The target was a DUF5133 domain-containing protein from Streptomyces, possibly a single domain of it. Its site was a largely helical surface, with hydrophobic side chains bordered by charged residues and loops.

Target sequence: MAPKADPGVVRELVNRYDTLRSHGVRHTSSSIHPRMEGIVYTLCVLTGTHEESKALAAARGLLARSDPARPPG

Starting antibody Fv: VH: EVQLVQSGAEVKKPGSSVKVSCKASGYTFRRYGISWVRQAPGQGLEWMGVILPLFGVTNYAQKFQGRVTITADESTSTAYMELSSLRSEDTAVYYCARDPEYILVLLAYWGQGTLVTVSS VL: NFMLTQPHSVSESPGKTVTISCTRSSGNIGNYLVQWYQQRPGSAPTTVIYENDERPSGVPDRFSGSIDSSSNSASLTISGLKTEDEADYYCQSNHYRSKDLVFGGGTKLTVL

This is the structural model for those sequences.
């Protein structure tokens, strides 16, 4: 089933995640900032994934495919 | 002024299905998740699942997988929860709830609740 | 795949302070958001604390939330108790792997 395209929500979530990451918020295999975890939860639901890295990769892939500035080929 | 207005109370027989509606207003309906939460008489709150209308995606609590169907109609800004094969244990108040800012773990706005009574 | 445990009931006198605990069975509670909901008899729940310690507009500052990672618990603290605070209180949290959204069992607050 093709998703109904509106990357704005996905971009907003990824931007919030990246902002938290860039401010040196703690992120280890056993410790994650709760607001980052909340974003990962939402991205896992959106992308049908169960892992943080897969959720982020799927979300970034969606954004790359929707970028109108992306050159063909 | 986000508002979630639910359909009226229902009385159902065991083995039947119920479909509760949740009409949303005051915001762009398709951009936010709608969760469903129920509460049996004298009991606590129990999350049933969520729909993201923009993406056509649902996520159901394991307990209700196979019996619950959550849908949305963007043209009427209405979410629906259908629960099949009803039993007396399904007697409860059913609530819809919306997230505040694309973060599905937060239930910021709640409907008024819909009592579903399952009796023979 | 976790549980949130709350005391079944707590009671305290008007003007005093009460704390309601919410203990997470697995995973470090400091890694997850915790919400608190108030439910008066016959009414829908309303949010009194979100994102561990934030108050929605209109919720008095005598309601506060906190996290204690050493006991793996969250707490809702209500100071200056009023009879109108008599209600059921639920904590709620999550986990992204199972995509679960979980409520505690609820605590009945009685103001004597």
């Amino acid at each position: 089933m093709a998703p109904k395209a509106d990357p704005g929500v996905v971009r907003e979530l990824v931007n919030r995640y990246d902002t938290l990451r860039s401010h040196g918020v703690r992120h280890t295999s056993s410790s994650i900032h709760p607001r980052m975890e909340g974003i990962v939860y939402t991205l896992c639901v959106l992308t049908g994934t169960h892992e943080e890295s897969k959720a982020l990769a799927a979300a970034r892939g969606l954004l790359a495919r929707s970028d109108p500035a992306r050159p063909p080929g | 002024e986000v508002q979630l207005v639910q359909s009226g109370a229902e009385v159902k027989k065991p083995g039947s299905s119920v479909k509760v509606s949740c009409k949303a207003s005051g915001y762009t309906f398709r951009r936010y998740g709608i969760s469903w939460v129920r509460q049996a008489p004298g009991q606590g709150l129990e999350w049933m699942g969520v729909i993201l209308p923009l993406f056509g995606v649902t996520n159901y609590a394991q307990k209700f997988q196979g019996r619950v169907t959550i849908t949305a109609d963007e043209s009427t800004s209405t979410a629906y929860m259908e629960l099949s094969s009803l039993r007396s244990e399904d007697t409860a108040v059913y609530y819809c709830a919306r997230d505040p800012e694309y973060i599905l773990v937060l239930l910021a706005y709640w409907g008024q609740g819909t009592l579903v009574t399952v009796s023979s | 795949n976790f549980m949130l445990t709350q005391p079944h009931s707590v009671s305290e006198s008007p003007g005093k302070t009460v704390t309601i605990s919410c203990t997470r069975s697995s995973g470090n509670i400091g890694n997850y958001l915790v919400q608190w909901y108030q439910q008066r008899p016959g009414s829908a729940p309303t949010t009194v604390i979100y994102e561990n310690d934030e108050r929605p507009s209109g919720v008095p500052d005598r309601f506060s939330g906190s996290i204690d990672s050493s006991s793996n618990s969250a707490s809702l603290t209500i100071s200056g108790l009023k009879t109108e605070d008599e209600a059921d209180y639920y904590c709620q949290s999550n986990h992204y792997r199972s995509k679960d959204l979980v409520f505690g069992g609820g605590t009945k607050l009685t103001v004597l």

All structures and binding outcomes here came from a model, and none was measured. Numbering is sequential along each chain; antibody residues are marked VH or VL, and unmarked residues belong to the target. Each mutant was built on the best design so far.

VL L33F replaced a CDR-L1 leucine that lay against Pro34 and Arg35. The mutant was a poorer predicted binder and was dropped. The ring kept both contacts, but VL Glu54 lost its salt bridge to Arg35, while CDR-H3 gained contacts with Arg16 and Gly38. Leucine's shape may simply have fitted better.

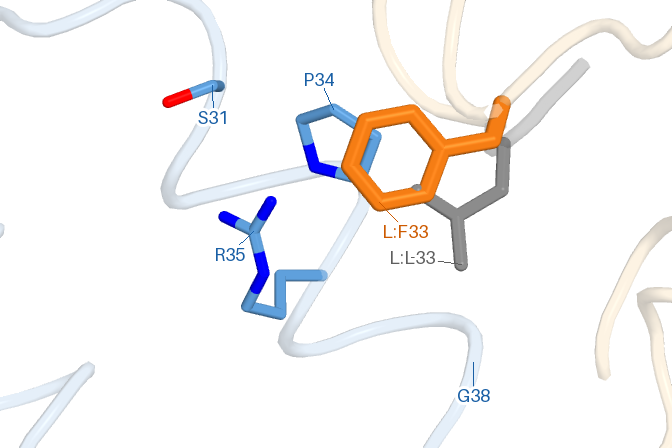
VL L33F beside Pro34 and Arg35, with the old side chain gray, the new one orange and target residues blue. Here and below, any dashes link polar atoms that lie close in one sampled model; the text counts only contacts that most of the models share.

Next came VH G56Y+N59S with VL N31L+Y96E. VH Gly56 had no steady partner, VH Asn59 touched Val45, and VL Asn31 hydrogen-bonded to the backbone of Ser30 and Ile32. VL Tyr96 lay across Glu37, Val40, Tyr41, Cys44, Glu51 and Glu52. By the model, this mutant was far less likely to bind, and it could not be placed reliably. Leucine cannot make asparagine's side-chain hydrogen bonds, and the glutamate may have met acidic neighbours, but neither effect was isolated.

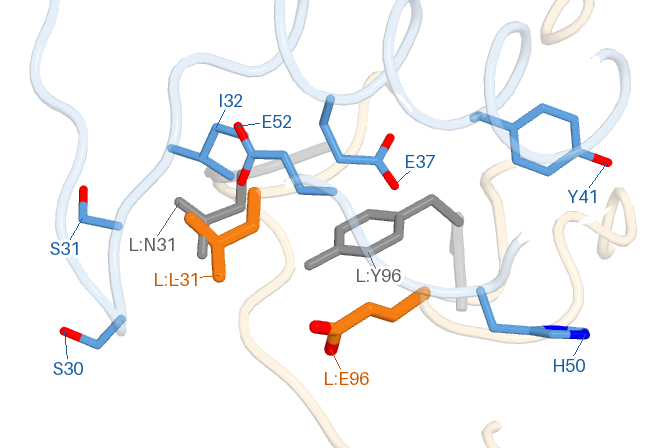
VL N31L+Y96E laid onto the earlier pose, near Ser30, Ile32, Glu37 and Tyr41.

VH L54Y+F55I was combined with VL L33I+H95K. In CDR-H2, VH Leu54 touched Asp6 and Val9, and VH Phe55 covered Val9, Val10 and Leu46. VL Leu33 met Pro34 and Arg35, while VL His95 grazed Glu37 and Tyr41. The result was a far poorer predicted binder with no trustworthy pose. Reshaping the hydrophobic contacts may have spoiled their fit, though no single edit could be blamed.

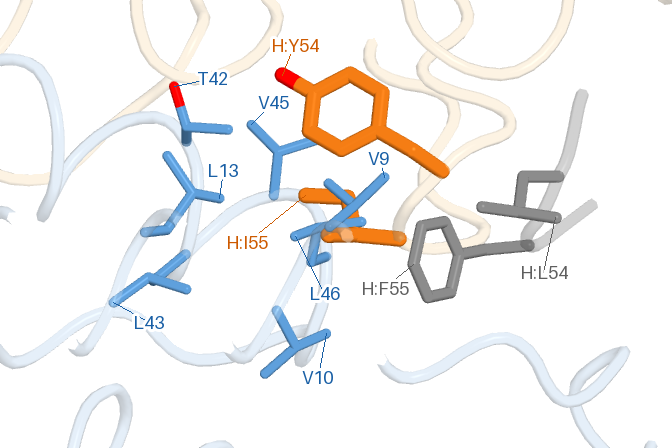
VH L54Y+F55I laid onto the earlier pose, near Val9, Val10 and Leu46.

VL H95D changed only the CDR-L3 histidine that grazed Glu37 and Tyr41. This was a better predicted binder and became the best design so far. The aspartate sat near the like-charged Glu37, which did not explain the gain. The benefit may have been indirect, since VL Asn31 gained a hydrogen bond to Arg26 and VL Asp100 a backbone hydrogen bond to Tyr41.

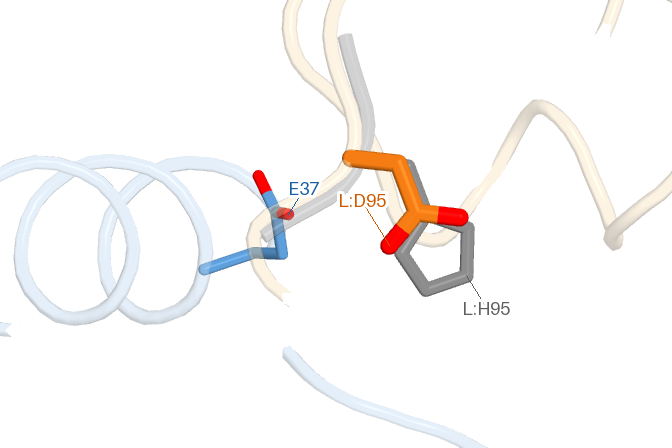
VL H95D beside Glu37.

VH L52R+F55L came with VL L33I+K99R. VH Leu52 had rested on Leu46, VH Phe55 on Val9, Val10 and Leu46, and VL Leu33 on Pro34 and Arg35. VL Lys99 had lain along Cys44, Val45 and His50, hydrogen-bonding to Tyr41 and Thr49. The model found this mutant far less likely to bind and left its placement uncertain. A charge against hydrophobic Leu46 was one plausible cause, and the lost aromatic ring another.

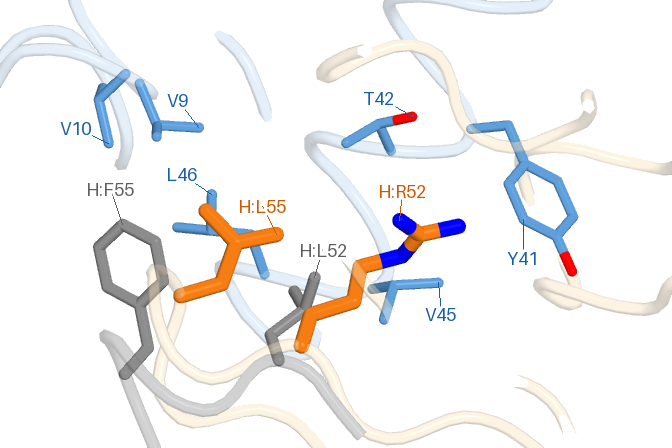
VH L52R+F55L laid onto the earlier pose, near Val9, Val10, Val45 and Leu46.

VH L54V shortened a leucine that now touched only Val9. Predicted binding was about the same, so the leucine stayed. Valine met Asp6 instead, and VH Phe55 picked up Ala5, suggesting that the loop could absorb a small change here.

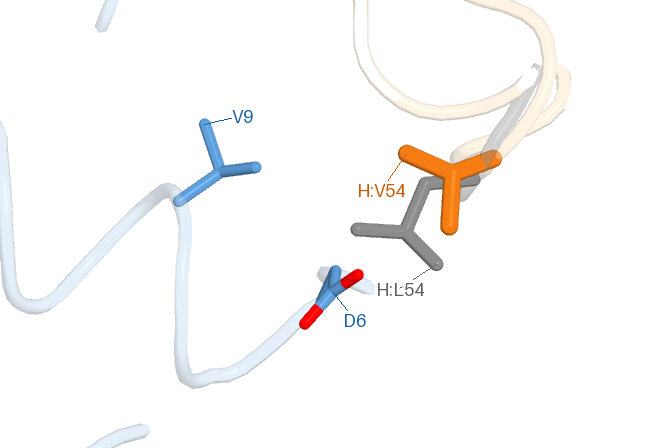
VH L54V beside Asp6 and Val9.

VH F55N put a small amide in place of the ring covering Val9, Val10 and Leu46. It gave a poorer predicted binder. Asparagine hydrogen-bonded to the Leu46 backbone but gave up the packing, and CDR-L1 lost its hydrogen bonds to Arg26. A polar contact probably could not repay the loss of buried hydrophobic surface.

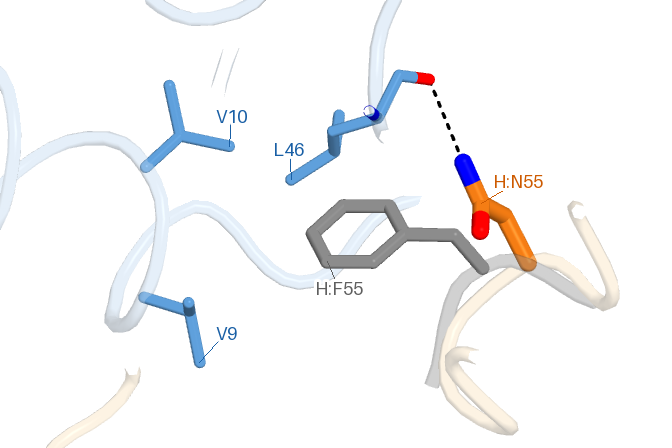
VH F55N beside Val9, Val10 and Leu46.

VH I103S with VL N94H+Y96S+R97K altered both CDR3 loops. VH Ile103 had touched Ile39, and VL Asn94 had hydrogen-bonded to Glu37 and leaned on Tyr41. VL Tyr96 had covered the broad patch around Glu37 and Tyr41, and VL Arg97 had made a backbone hydrogen bond to His50. More likely to bind by the model, this mutant became the best design so far. VL Ser96 hydrogen-bonded to Glu37 and the Tyr41 backbone, and joined VL His94 and VL Leu101 against Tyr41. VL Lys97 kept the His50 bond, while VH Ser103 only brushed Thr42. A small hydroxyl side chain may have let CDR-L3 settle around Tyr41, but the credit belonged to the whole set.

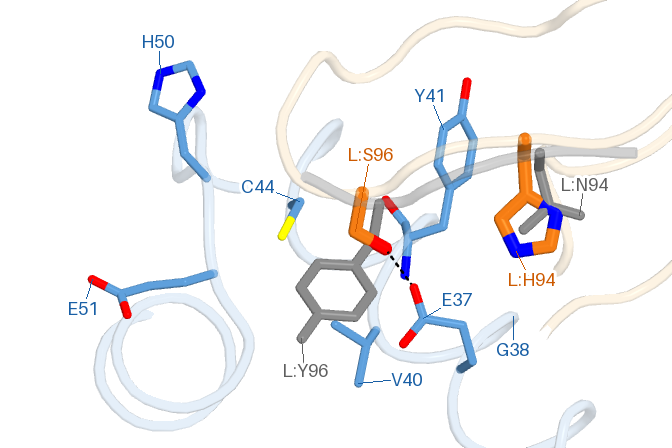
VL N94H+Y96S near Glu37, Val40, Tyr41 and Cys44.

VL K99R exchanged the lysine that lay on Cys44 and Val45 and hydrogen-bonded to Tyr41 and Thr49. The mutant was about as likely to bind, by the model, and was not kept. Arginine preserved those contacts and added hydrogen bonds to Gly48 and His50, with no evident benefit. Either long, basic side chain seemed to serve.

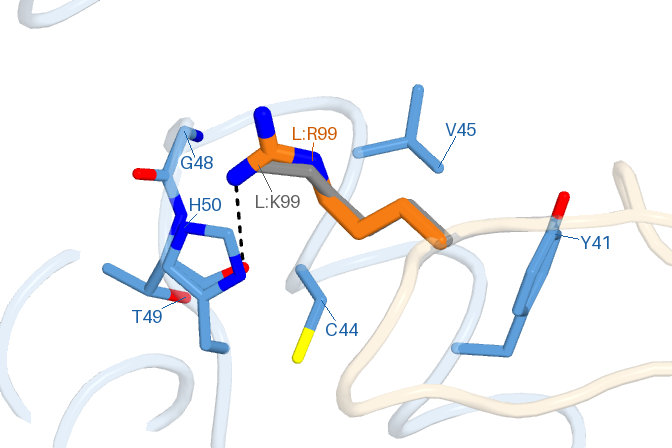
VL K99R near Cys44, Val45, Gly48, Thr49 and His50.

VH V57I enlarged a CDR-H2 valine resting on Val45. Predicted binding hardly moved, and valine was retained. Isoleucine touched Leu46 instead, apparently an even trade of hydrophobic contacts.

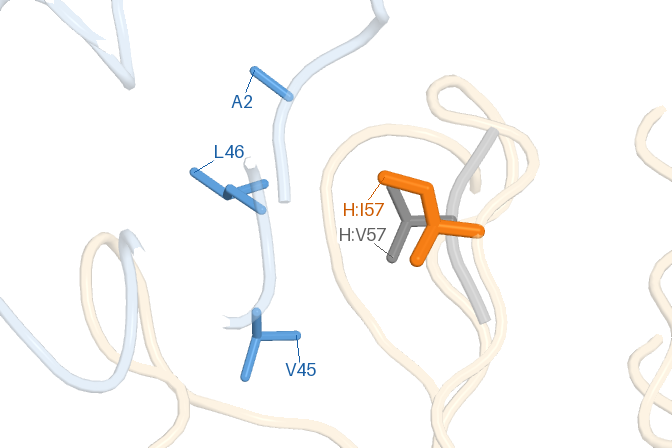
VH V57I beside Val45 and Leu46.

VH F55L was joined by VL Y32R+D95P+L101I. VH Phe55 now covered Ala5 as well as Val9, Val10 and Leu46, and VL Tyr32 lay on Glu37. VL Asp95 skimmed Tyr41, against which VL Leu101 also rested. This was a far poorer predicted binder. VL Arg32 formed a salt bridge with Glu37, and VL Pro95 and VL Ile101 met Tyr41, but VH Leu55 reached only Pro3 and Leu46, and CDR-L1 let go of Arg26. The missing ring or a proline-constrained loop could each have contributed.

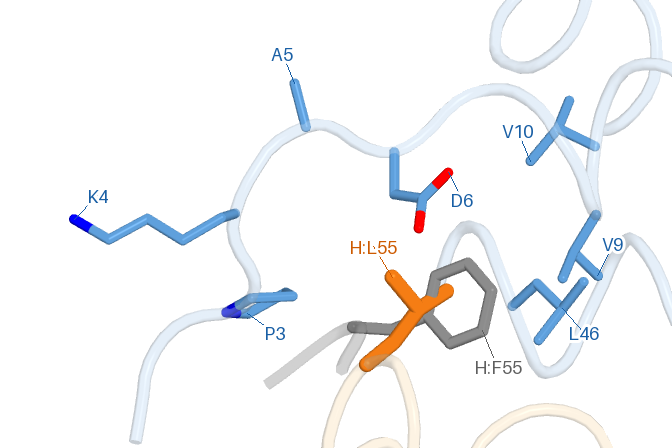
VH F55L near Pro3, Ala5, Val9, Val10 and Leu46.

VH F55D+G56W+Y102E with VL L33V changed the same ring and its contact-free neighbour, VH Gly56. It also replaced VH Tyr102, which lay on Val9, Glu12 and Arg16, and VL Leu33, on Pro34 and Arg35. By the model, binding became far less likely. VH Asp55 hydrogen-bonded to the Asp6 backbone but left Val9 and Val10, and VH Trp56 found no steady partner. VH Glu102 paired with Arg16 but approached Glu12, and VL Val33 missed Arg35. Putting acids on partly hydrophobic, partly acidic surface was probably costly.

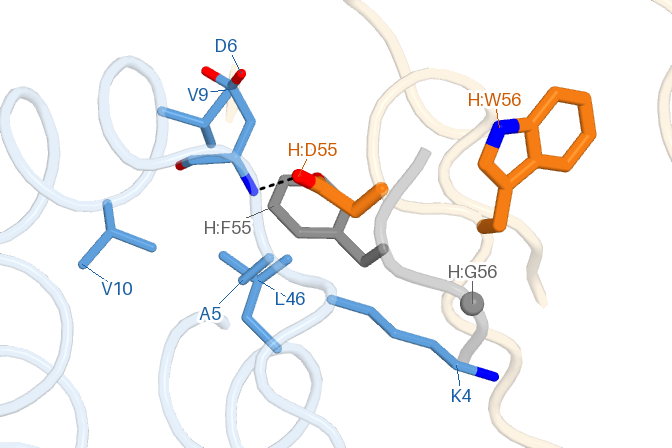
VH F55D+G56W near Ala5, Asp6, Val9, Val10 and Leu46.

VL D100V removed a CDR-L3 charge that only brushed Tyr41. The mutant was neither a better nor a poorer predicted binder, and was set aside. Valine remained just as peripheral, which may explain the tolerance, although VL Lys99 lost its backbone hydrogen bond to Tyr41.

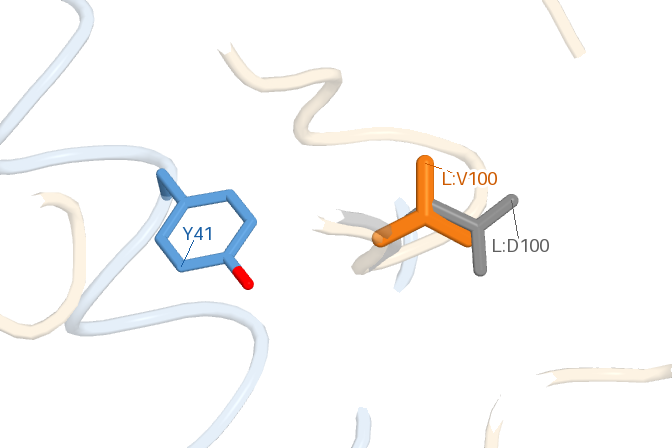
VL D100V beside Tyr41.

VL D95P, now alone, replaced the aspartate that skimmed Tyr41. The model made it far less likely to bind. Proline pressed against Tyr41, but VL Gly30 and VL Asn31 lost their hydrogen bonds to Arg26. Proline restricts the backbone and lacks an amide hydrogen, so it may have distorted CDR-L3 and disturbed CDR-L1. This edit could have sufficed to sink the earlier combination containing it.

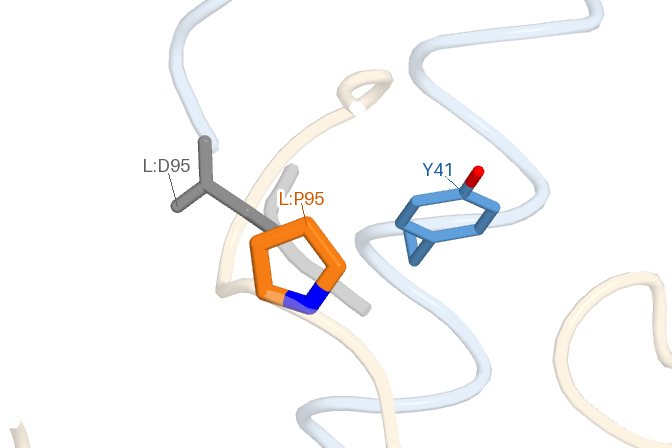
VL D95P beside Tyr41.

VL E54Q neutralized a CDR-L2 glutamate salt-bridged to Arg35. Predicted binding was essentially unchanged, and the edit was not carried forward. Glutamine made no lasting contact, so the bridge appeared dispensable, perhaps because VL Glu51 also paired with Arg35.

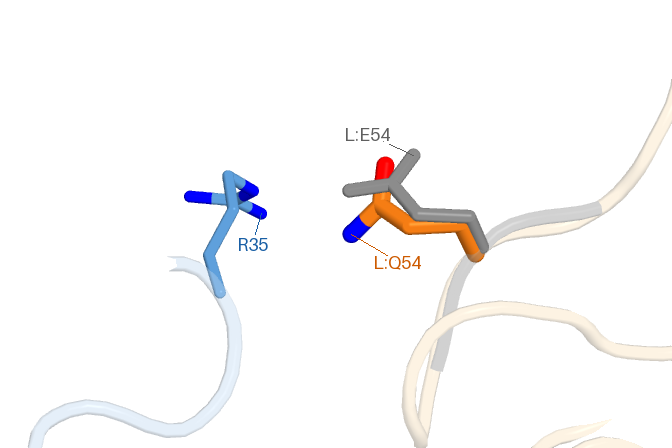
VL E54Q beside Arg35.

The best design overall carried VH I103S and VL N94H+H95D+Y96S+R97K. It was a far better predicted binder than the start, with a confidently modelled interface.

Final design: VH: EVQLVQSGAEVKKPGSSVKVSCKASGYTFRRYGISWVRQAPGQGLEWMGVILPLFGVTNYAQKFQGRVTITADESTSTAYMELSSLRSEDTAVYYCARDPEYSLVLLAYWGQGTLVTVSS VL: NFMLTQPHSVSESPGKTVTISCTRSSGNIGNYLVQWYQQRPGSAPTTVIYENDERPSGVPDRFSGSIDSSSNSASLTISGLKTEDEADYYCQSHDSKSKDLVFGGGTKLTVL

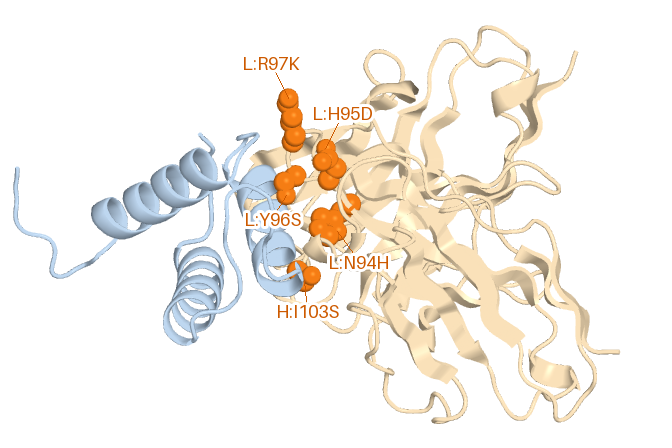
The final complex, with the target pale blue, the antibody pale orange and side chains that differ from the start as orange spheres.

The predictions favored phenylalanine at VH 55, over Val9, Val10 and Leu46, and leucine at VL 33, against Pro34 and Arg35. Around Glu37 and Tyr41 they favored aspartate at VL 95 and, within a combined change, histidine at VL 94 and serine at VL 96. Hydrogen bonds from VL Gly30 and VL Asn31 to Arg26 tended to accompany the better predicted binders. VH Tyr102, VH Leu104 and VH Val105 supplied further packing, though none was tested alone. Conservative edits at VH 54, VH 57 and VL 99 made little difference, as did removing the charge at VL 54 or VL 100. The clearest things to avoid were a small polar residue at VH 55, phenylalanine at VL 33 and proline at VL 95.